# Side-chain substitutions in a minibinder against a DUF11 domain-containing protein

The target is a DUF11 domain-containing protein from the Parcubacteria group.

Target sequence: MTKTDHRAITRPGHVLTYEITVKNDGEGTVDDLVVTDTIPSLVAITRVSSGGFIEGRTITWSDIAISGGETLTFFVEVKVDKDASDGKSLVNSVKARSENKGLSDTDTDTTIVSIPGGVKAVTTTQPTSPIPVPVTAATGAGATSVASIVMGSLGLAISIKKYLI

Starting binder sequence: MVETFEELLEALKANPDAEVLEIEVSLDLAIELFFNIASAKSLRAESKTDENGVEYYVIKFRKNGAGASSRAESKERQIELLEEYLAQQ

The predicted pose of the binder on its target:
């Protein structure tokens, strides 16, 4: 088995079950936690763990208390649209935030649609690692201030992974 | 390891007075529990991996919640939700 890109593969019509985990790495209680999951297009939301409010492609769990050292878990189930094109990237983006504590963190999960034997659109431009770089670091005097870019990793940590069905 | 909603309900009912009850729950059951029954706000759960790489959950059920949420976060409330769910199946 060859693992060339380390990304998960799915197919149109298949189910993805996302696990979202939020940990309070600090010692104090965060009592205004908001967790937001932004669902990619080309999937339909089929199930959301209790307390999630769906609006458009965004699922929000709000008004959450999480004690220091605690971990909370949320689940979202989606089904890949039958007409999703071969090669499309399904990017699920999650965010944890506390306004009262000034804490936040984000994570993403990427799944590639693959249709066996399908005709793929040929792209002649290689993706030159075109990761969208937050330009705030590039435009400020502190373009090299990496520590300030990761300050949201203290106190709250969010991660997302998926189970393929 | 608890693998069904019926087994979970029996475990909760067998331990009504435990202040904190920790139950090892299969991954599949935990996923269905989170989707169908428990508010994420009221469940404290941690995923674990056994020696063979198999993932499961440990879920804490409290006899009493904290403060104003005491009943909403209680083991008794979880039993009610489980019974309600199973009656609809």
């Amino acid at each position: 088995m060859t693992k060339t890109d380390h990304r998960a593969i799915t197919r149109p019509g298949h189910v993805l079950t996302y696990e979202i985990t939020v940990k309070n790495d600090g010692e104090g209680t965060v009592d205004d936690l908001v967790v937001t999951d932004t669902i990619p297009s080309l999937v339909a939301i089929t199930r959301v763990s209790s307390g999630g409010f769906i609006e458009g492609r965004t699922i929000t769990w709000s008004d959450i208390a999480i004690s220091g050292g605690e971990t909370l878990t949320f689940f979202v189930e989606v089904k890949v649209d039958k007409d999703a094109s071969d090669g499309k990237s399904l990017v699920n983006s999650v965010k944890a935030r506390s306004e009262n504590k000034g804490l936040s963190d984000t994570d993403t999960d990427t799944t590639i649609v693959s249709i066996p034997g399908g005709v793929k659109a040929v792209t002649t431009t290689q993706p030159t690692s075109p990761i969208p770089v937050p330009v705030t670091a590039a435009t400020g005097a502190g373009a090299t201030s990496v520590a300030s870019i990761v300050m949201g990793s203290l106190g709250l940590a969010i991660s997302i992974k998926k189970y393929l069905i | 390891m608890v693998e069904t909603f019926e087994e979970l309900l029996e475990a909760l009912k067998a331990n009504p007075d435990a202040e904190v009850l920790e139950i090892e729950v299969s991954l599949d059951l935990a996923i269905e529990l989170f989707f169908n029954i428990a508010s994420a706000k009221s469940l404290r759960a941690e995923s674990k991996t056994d020696e063979n790489g198999v993932e499961y959950y440990v879920i804490k059920f409290r006899k009493n919640g904290a403060g104003a949420s005491s009943r909403a976060e209680s083991k008794e409330r979880q039993i009610e939700l489980l019974e309600e769910y199973l009656a609809q199946q």

Every structure here is predicted, and every binding outcome is inferred from those structures rather than measured.

## The second helix and the target's strands

Ile31Asn+Ala40Ile is predicted to be a large loss for binding relative to the starting design. Binder Ile31, in the second helix, originally packs on target Phe75, and the loop residue Ala40 on target Phe74. The variant has no reliable bound pose. A polar amide beside one ring or extra bulk beside the other could be responsible.

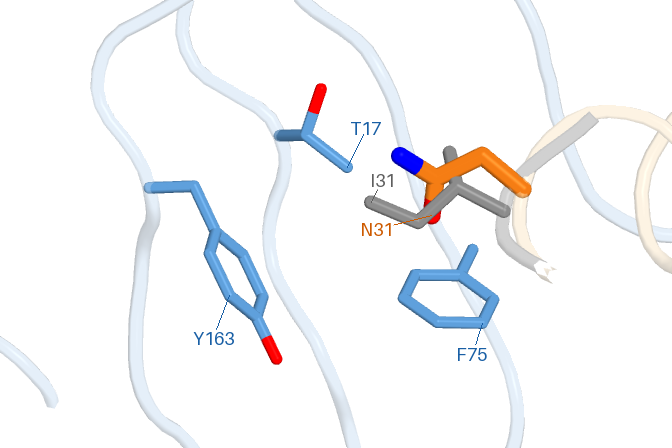
Ile31Asn near target Thr17, Phe75 and Tyr163, with the old side chain gray, the new one orange and target residues blue. Throughout, dashed lines are the polar contacts of just the one model drawn; only those that persist from model to model count as bonds in the text.

Under Phe34Asn, predicted affinity moves downward. Binder Phe34 lies against target Thr73 and Phe75 and shares a backbone hydrogen bond with Ser50. Asparagine keeps the Phe75 contact but otherwise hydrogen-bonds to target Ser49 and the Thr73 backbone, while binder Ser42 gains contact with target Phe74. The new polar bonds apparently do not repay the loss of the ring.

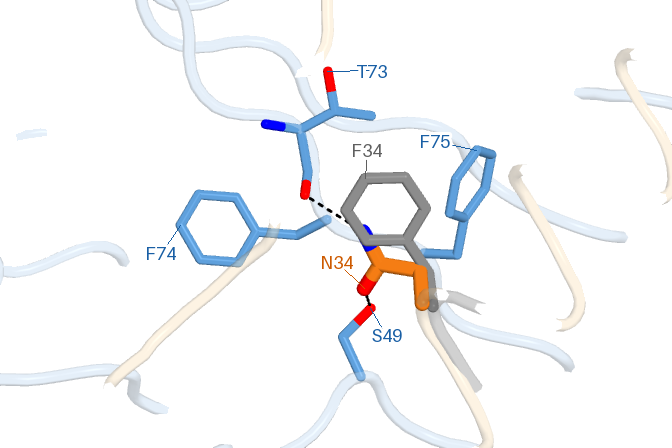
Phe34Asn with target Ser49, Thr73, Phe74 and Phe75.

The modelled grip of the Phe35Glu+Arg44Tyr variant loosens sharply. Binder Phe35 spans target Thr17, Arg47, Val48, Ser49, Phe75, Val76 and Glu77. Binder Arg44, in the second strand, touches target Leu72 and forms a salt bridge with Glu70. The variant cannot be placed with confidence, plausibly because it puts a charge into a tightly packed site and also removes that salt bridge.

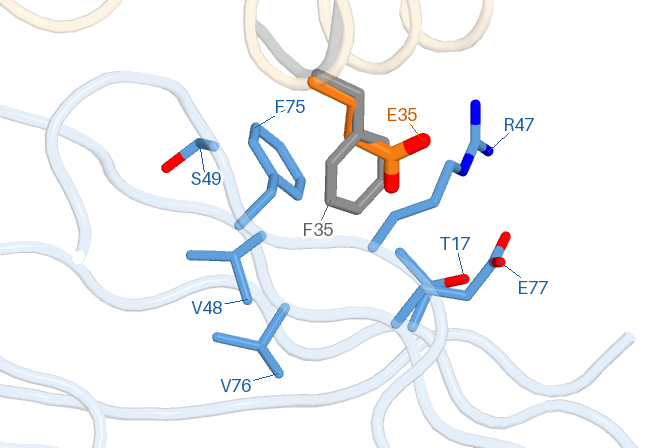
Phe35Glu, laid onto the earlier design's pose, with target residues including Arg47, Phe75 and Glu77.

By the predictions, Phe35Ile+Asn36Asp costs a great deal of binding. Binder Ile35 reaches only target Arg47 and Phe75, and the neighboring Phe34 loses its packing on target Thr73. Binder Asp36 turns a glancing contact with Arg47 into a salt bridge, and the helix adds contacts with target Thr17 and Ser49. These gains seem unable to replace the broad coverage of the Phe35 ring.

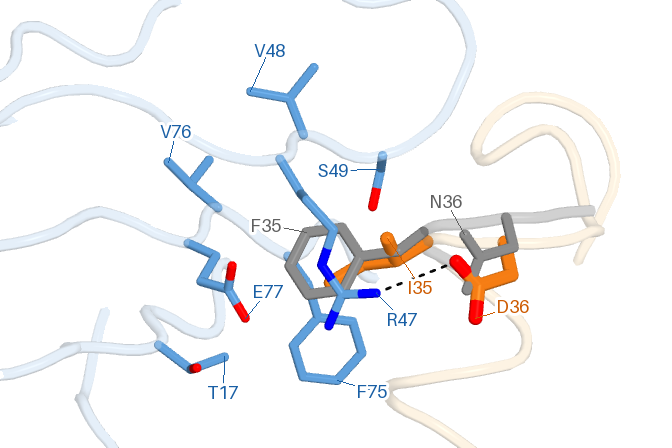
Phe35Ile+Asn36Asp with target residues including Thr17, Arg47 and Phe75.

## Binder loop positions 73 and 42

With Glu73Phe, computed affinity rises, and the variant becomes the current lead. This binder loop position makes no stable contact with the target as either glutamate or phenylalanine, so the contacts do not explain the gain.

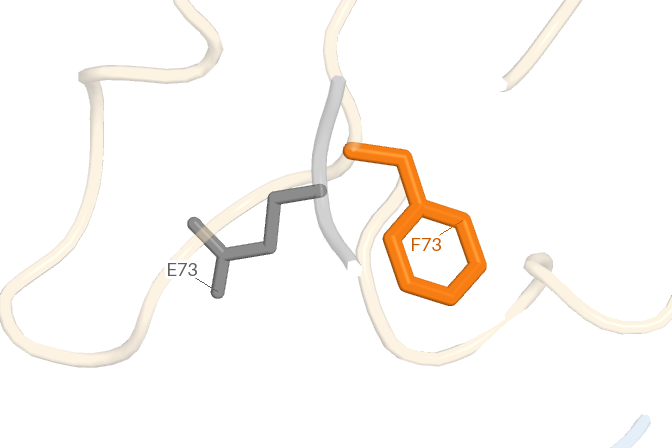
Glu73Phe, with no target residue close enough to draw.

Ser42Gly loosens the predicted hold on the target relative to the current lead. Neither residue at this binder loop position contacts the target consistently, although binder Ala45 gains a backbone hydrogen bond to target Thr73. Glycine may make the loop more flexible and costlier to order, but the contacts offer no direct cause.

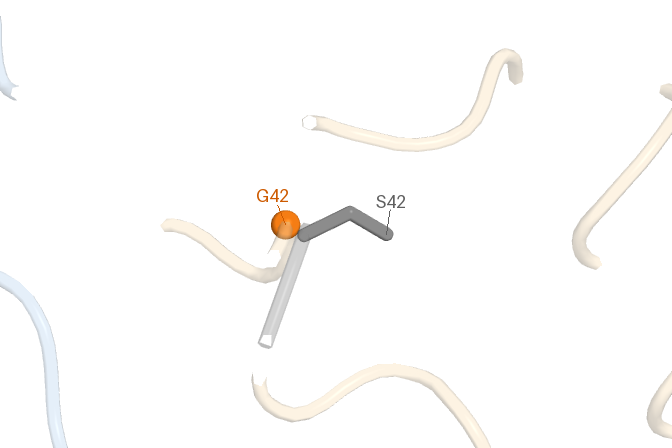
Ser42Gly, with no target residue near enough to show.

## Aromatic positions and the binder's strands

Phe34Tyr+Ser69Ile is a predicted gain for binding, and both substitutions pass into the current lead. Binder Tyr34 preserves the ring packing on target Thr73 and Phe75, consistent with this site suiting an aromatic residue. Binder loop position 69 only grazes the target, at Ala65 and Ser67 before and at Thr29 and Ser67 after. Elsewhere, binder Ser39 settles on target Ser50, and binder Glu55 approaches the like-charged target Glu19. Neither substitution can be credited alone.

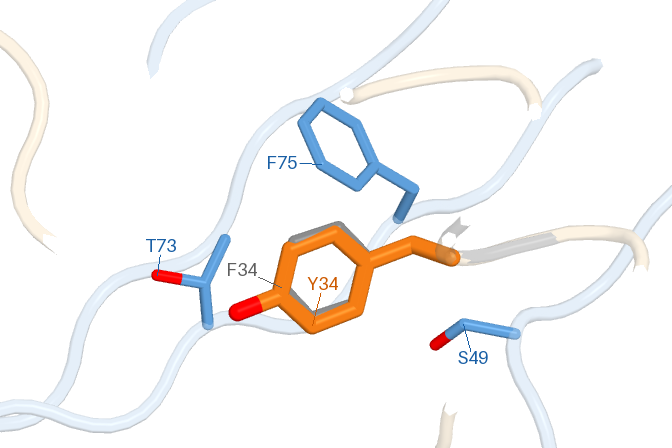
Phe34Tyr with target Ser49, Thr73 and Phe75.

Under Phe35Pro, expected affinity falls steeply, and no dependable pose remains. Proline cannot cover the patch around target Arg47 and Phe75 as binder Phe35 does. It also lacks the backbone NH used in helical hydrogen bonding, so it may distort the helix as well.

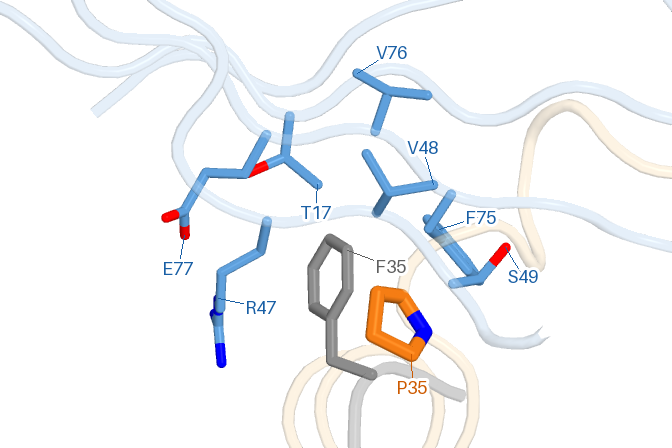
Phe35Pro, laid onto the earlier design's pose, with target residues including Arg47, Val48 and Phe75.

The predicted grip of the Phe35Leu+Arg44Val variant is far looser. Binder Leu35 retains only target Arg47, Val48 and Phe75 from the phenylalanine's patch. Binder Val44 touches target Glu70 but gives up the salt bridge and the Leu72 contact. Packing also disappears between binder Ser39, Ala40 and Tyr57 and target Ser50, Phe74 and Thr73, respectively. As with isoleucine, hydrophobicity alone seems insufficient at position 35, although both tests include a second substitution.

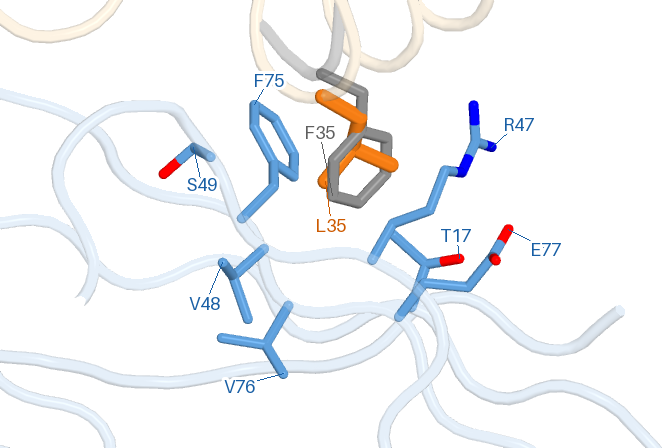
Phe35Leu with target residues including Arg47, Val48 and Phe75.

In the models, Lys60Ile is a major loss for binding. Neither side chain at this position in the binder's third strand engages the target steadily. Binder Ser39 leaves target Ser50, and binder Glu55 moves away from target Glu19. These small shifts do not account for so large an effect.

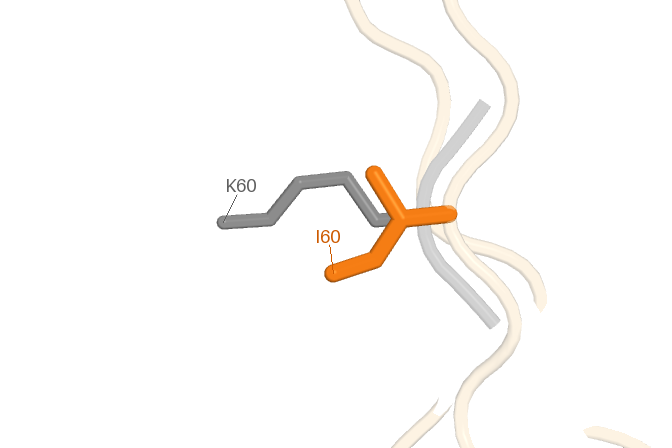
Lys60Ile, with no target residue within drawing range.

Under Tyr57Phe+Arg71Gln, predicted affinity moves upward, and this variant becomes the current lead. In the binder's third strand, Phe57 keeps the packing on target Thr73 and Phe75 and now rests against Glu19, to which the tyrosine was hydrogen-bonded. In a binder loop, Arg71 simply packed on target Ala65, whereas Gln71 packs on Ile64 and Ala65 and hydrogen-bonds to the backbone of Asp63 and Ala65. An amide can both donate and accept hydrogen bonds, which suits exposed backbone, but either substitution may supply the gain.

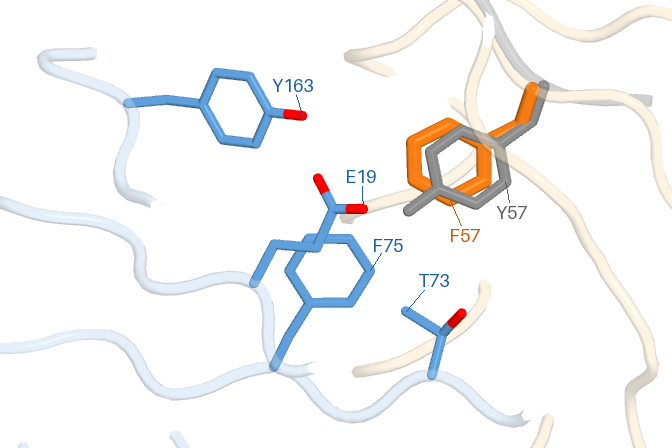
Tyr57Phe with target Glu19, Thr73, Phe75 and Tyr163.

## The helix and its neighboring loops

The Tyr34Asn+Gln71Phe variant has a much weaker computed hold on the target. Binder Asn34 again trades ring packing for hydrogen bonds to target Ser49 and the Thr73 backbone, while staying on Phe75. Binder Phe71 loses the glutamine's backbone bonds and finds no lasting contact. Binder Ser42 gains packing on target Phe74, and binder Leu43 a backbone bond with Thr73. The drop exceeds that for Phe34Asn in the starting design, suggesting that position 71 contributes too.

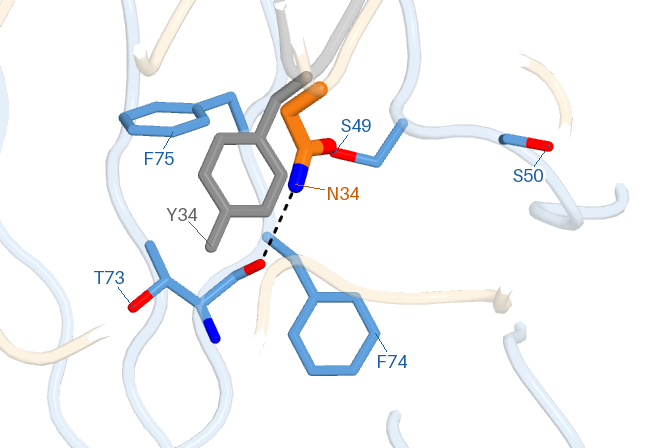
Tyr34Asn with target Ser49, Ser50, Thr73, Phe74 and Phe75.

Lys41Pro+Ile69Glu counts as a loss for predicted binding. Binder Lys41 hydrogen-bonds to the backbone of target Ser62 and lies along Ile64, whereas proline only brushes Ser50, Leu72 and Phe74. Binder Glu69 adds a hydrogen bond to target Ser67, where isoleucine had no persistent contact in the current lead. Losing the lysine's reach, or constraining its loop, probably outweighs that bond.

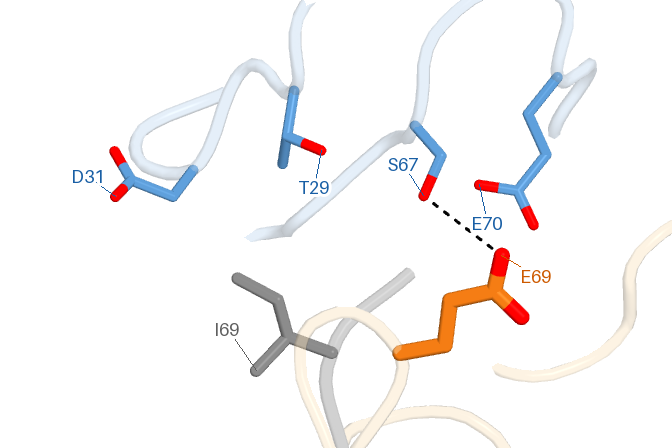
Ile69Glu with target Thr29, Asp31, Ser67 and Glu70.

## The second strand and surrounding positions

With Ala38Gly+Ala45Met, modelled affinity drops sharply. Before and after, binder loop position 38 only skims target Ser50, and binder strand position 45 only skims target Thr71 and Thr73. Binder Tyr34 even gains packing on target Ser49 and a hydrogen bond to the Thr73 backbone. The contacts leave this loss unexplained.

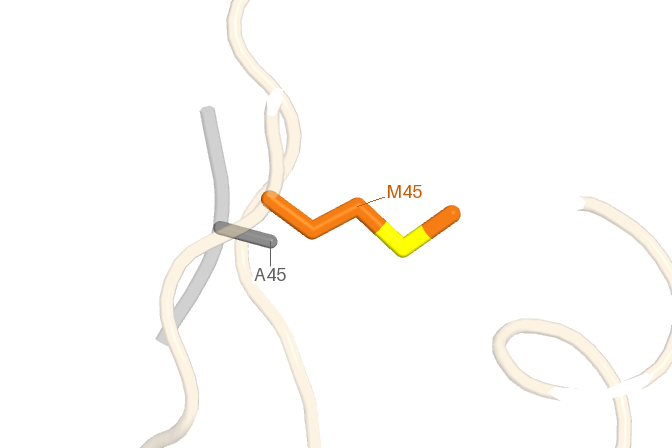
Ala45Met in the Ala38Gly+Ala45Met variant, with no target residue close enough to draw.

The predicted grip of the Ala45Met variant also loosens greatly, so this substitution is sufficient by itself. Binder Met45 now packs on target Thr73 and Phe75, while binder Phe57 loses Phe75. The long side chain may be hard to accommodate where the two chains meet, although the preceding variant does not show this displacement.

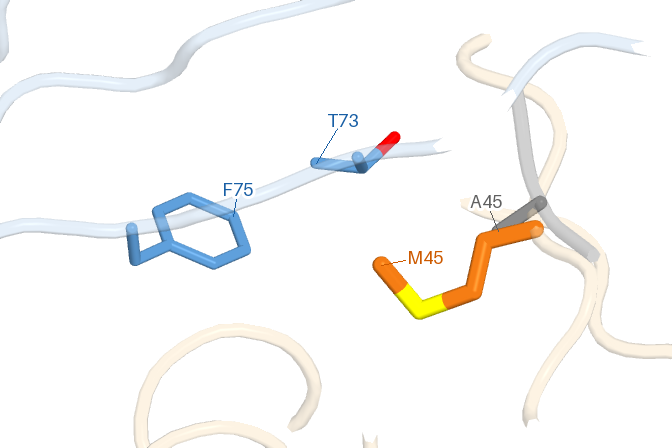
Ala45Met with target Thr73 and Phe75.

Ile31Val+Ala45Met is computed to be a heavy loss for binding. Binder Val31 keeps the isoleucine's contacts with target Thr17 and Phe75. Binder Met45 again packs on target Thr73 and Phe75, and binder Phe57 again loses Phe75. Because methionine alone produces a large loss, the result says little about valine.

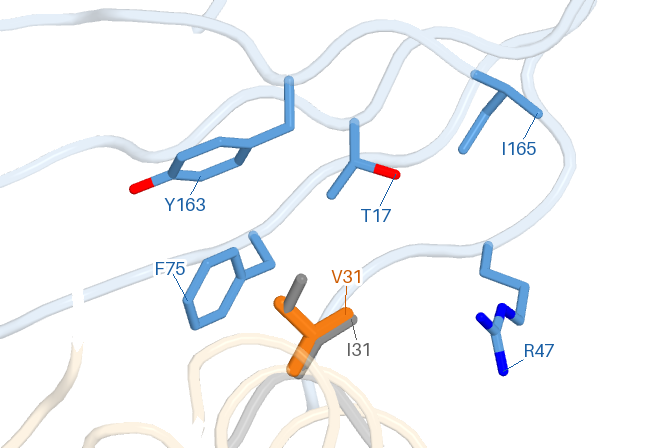
Ile31Val with target residues including Thr17, Phe75 and Tyr163.

Under Ala68Arg, predicted affinity is essentially unchanged, and the current lead stands. Binder Ala68 lightly touches target Ala65 and Ser67, and arginine makes no regular contact. This loop position appears peripheral enough to tolerate a large, charged residue.

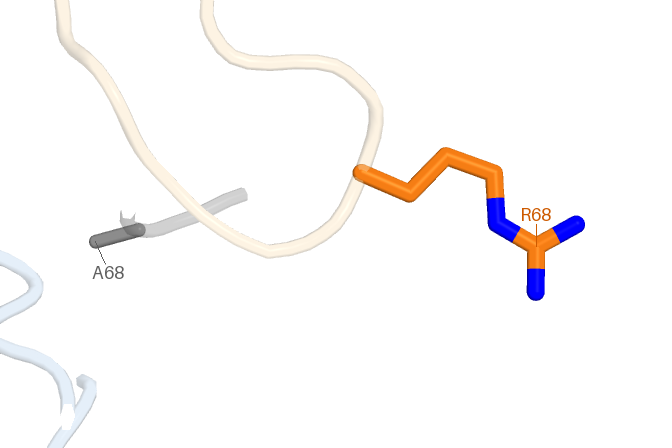
Ala68Arg, with the old binder laid onto the new pose and no target residue close enough to draw.

## The complete interface

The best design overall carries Phe34Tyr+Tyr57Phe+Ser69Ile+Arg71Gln+Glu73Phe. It is predicted to bind far better than the starting design, and its interface is modelled with confidence.

Final binder sequence: MVETFEELLEALKANPDAEVLEIEVSLDLAIELYFNIASAKSLRAESKTDENGVEYFVIKFRKNGAGAISQAFSKERQIELLEEYLAQQ

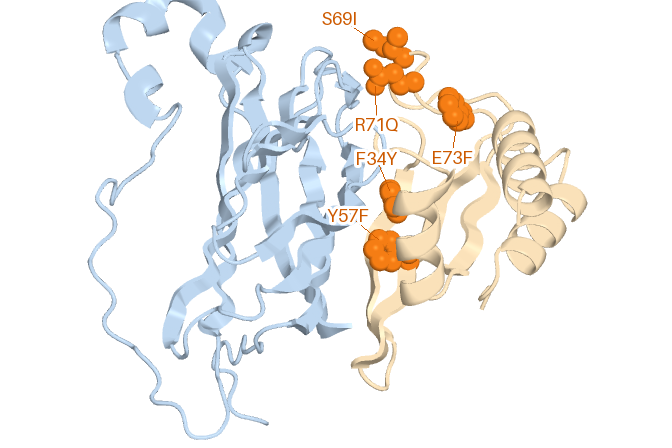
The whole final complex, with the target pale blue, the binder pale orange and side chains that differ from the start as orange spheres.

The predictions favor a nonpolar, largely aromatic cluster around target Phe75, formed by binder Ile31, Tyr34, Phe35 and Phe57. Position 35 does best with phenylalanine, since every variant replacing it fares far worse. Position 34 suits phenylalanine or tyrosine, and position 57 accepts either ring. Binder Leu27 and Ala40 extend the packing to target Tyr163 and Phe74.

Around this cluster, the favored design places complementary polar groups. Binder Glu32, Arg44 and Glu55 form salt bridges with target Arg47, Glu70 and Lys161, respectively, and binder Ser47 hydrogen-bonds to target Glu19. Binder Lys41 and Gln71 bond to the target backbone between Ser62 and Ala65. None of these polar residues is tested in isolation. The models also prefer binder Phe73, Ser42 and Lys60, for reasons the contacts do not reveal.

The predictions disfavor smaller or charged residues at binder position 35, asparagine at 34, methionine in place of the small Ala45, glycine at 42 and isoleucine at 60. Against this target, they favor keeping the aromatic packing intact over exchanging it for new hydrogen bonds or salt bridges.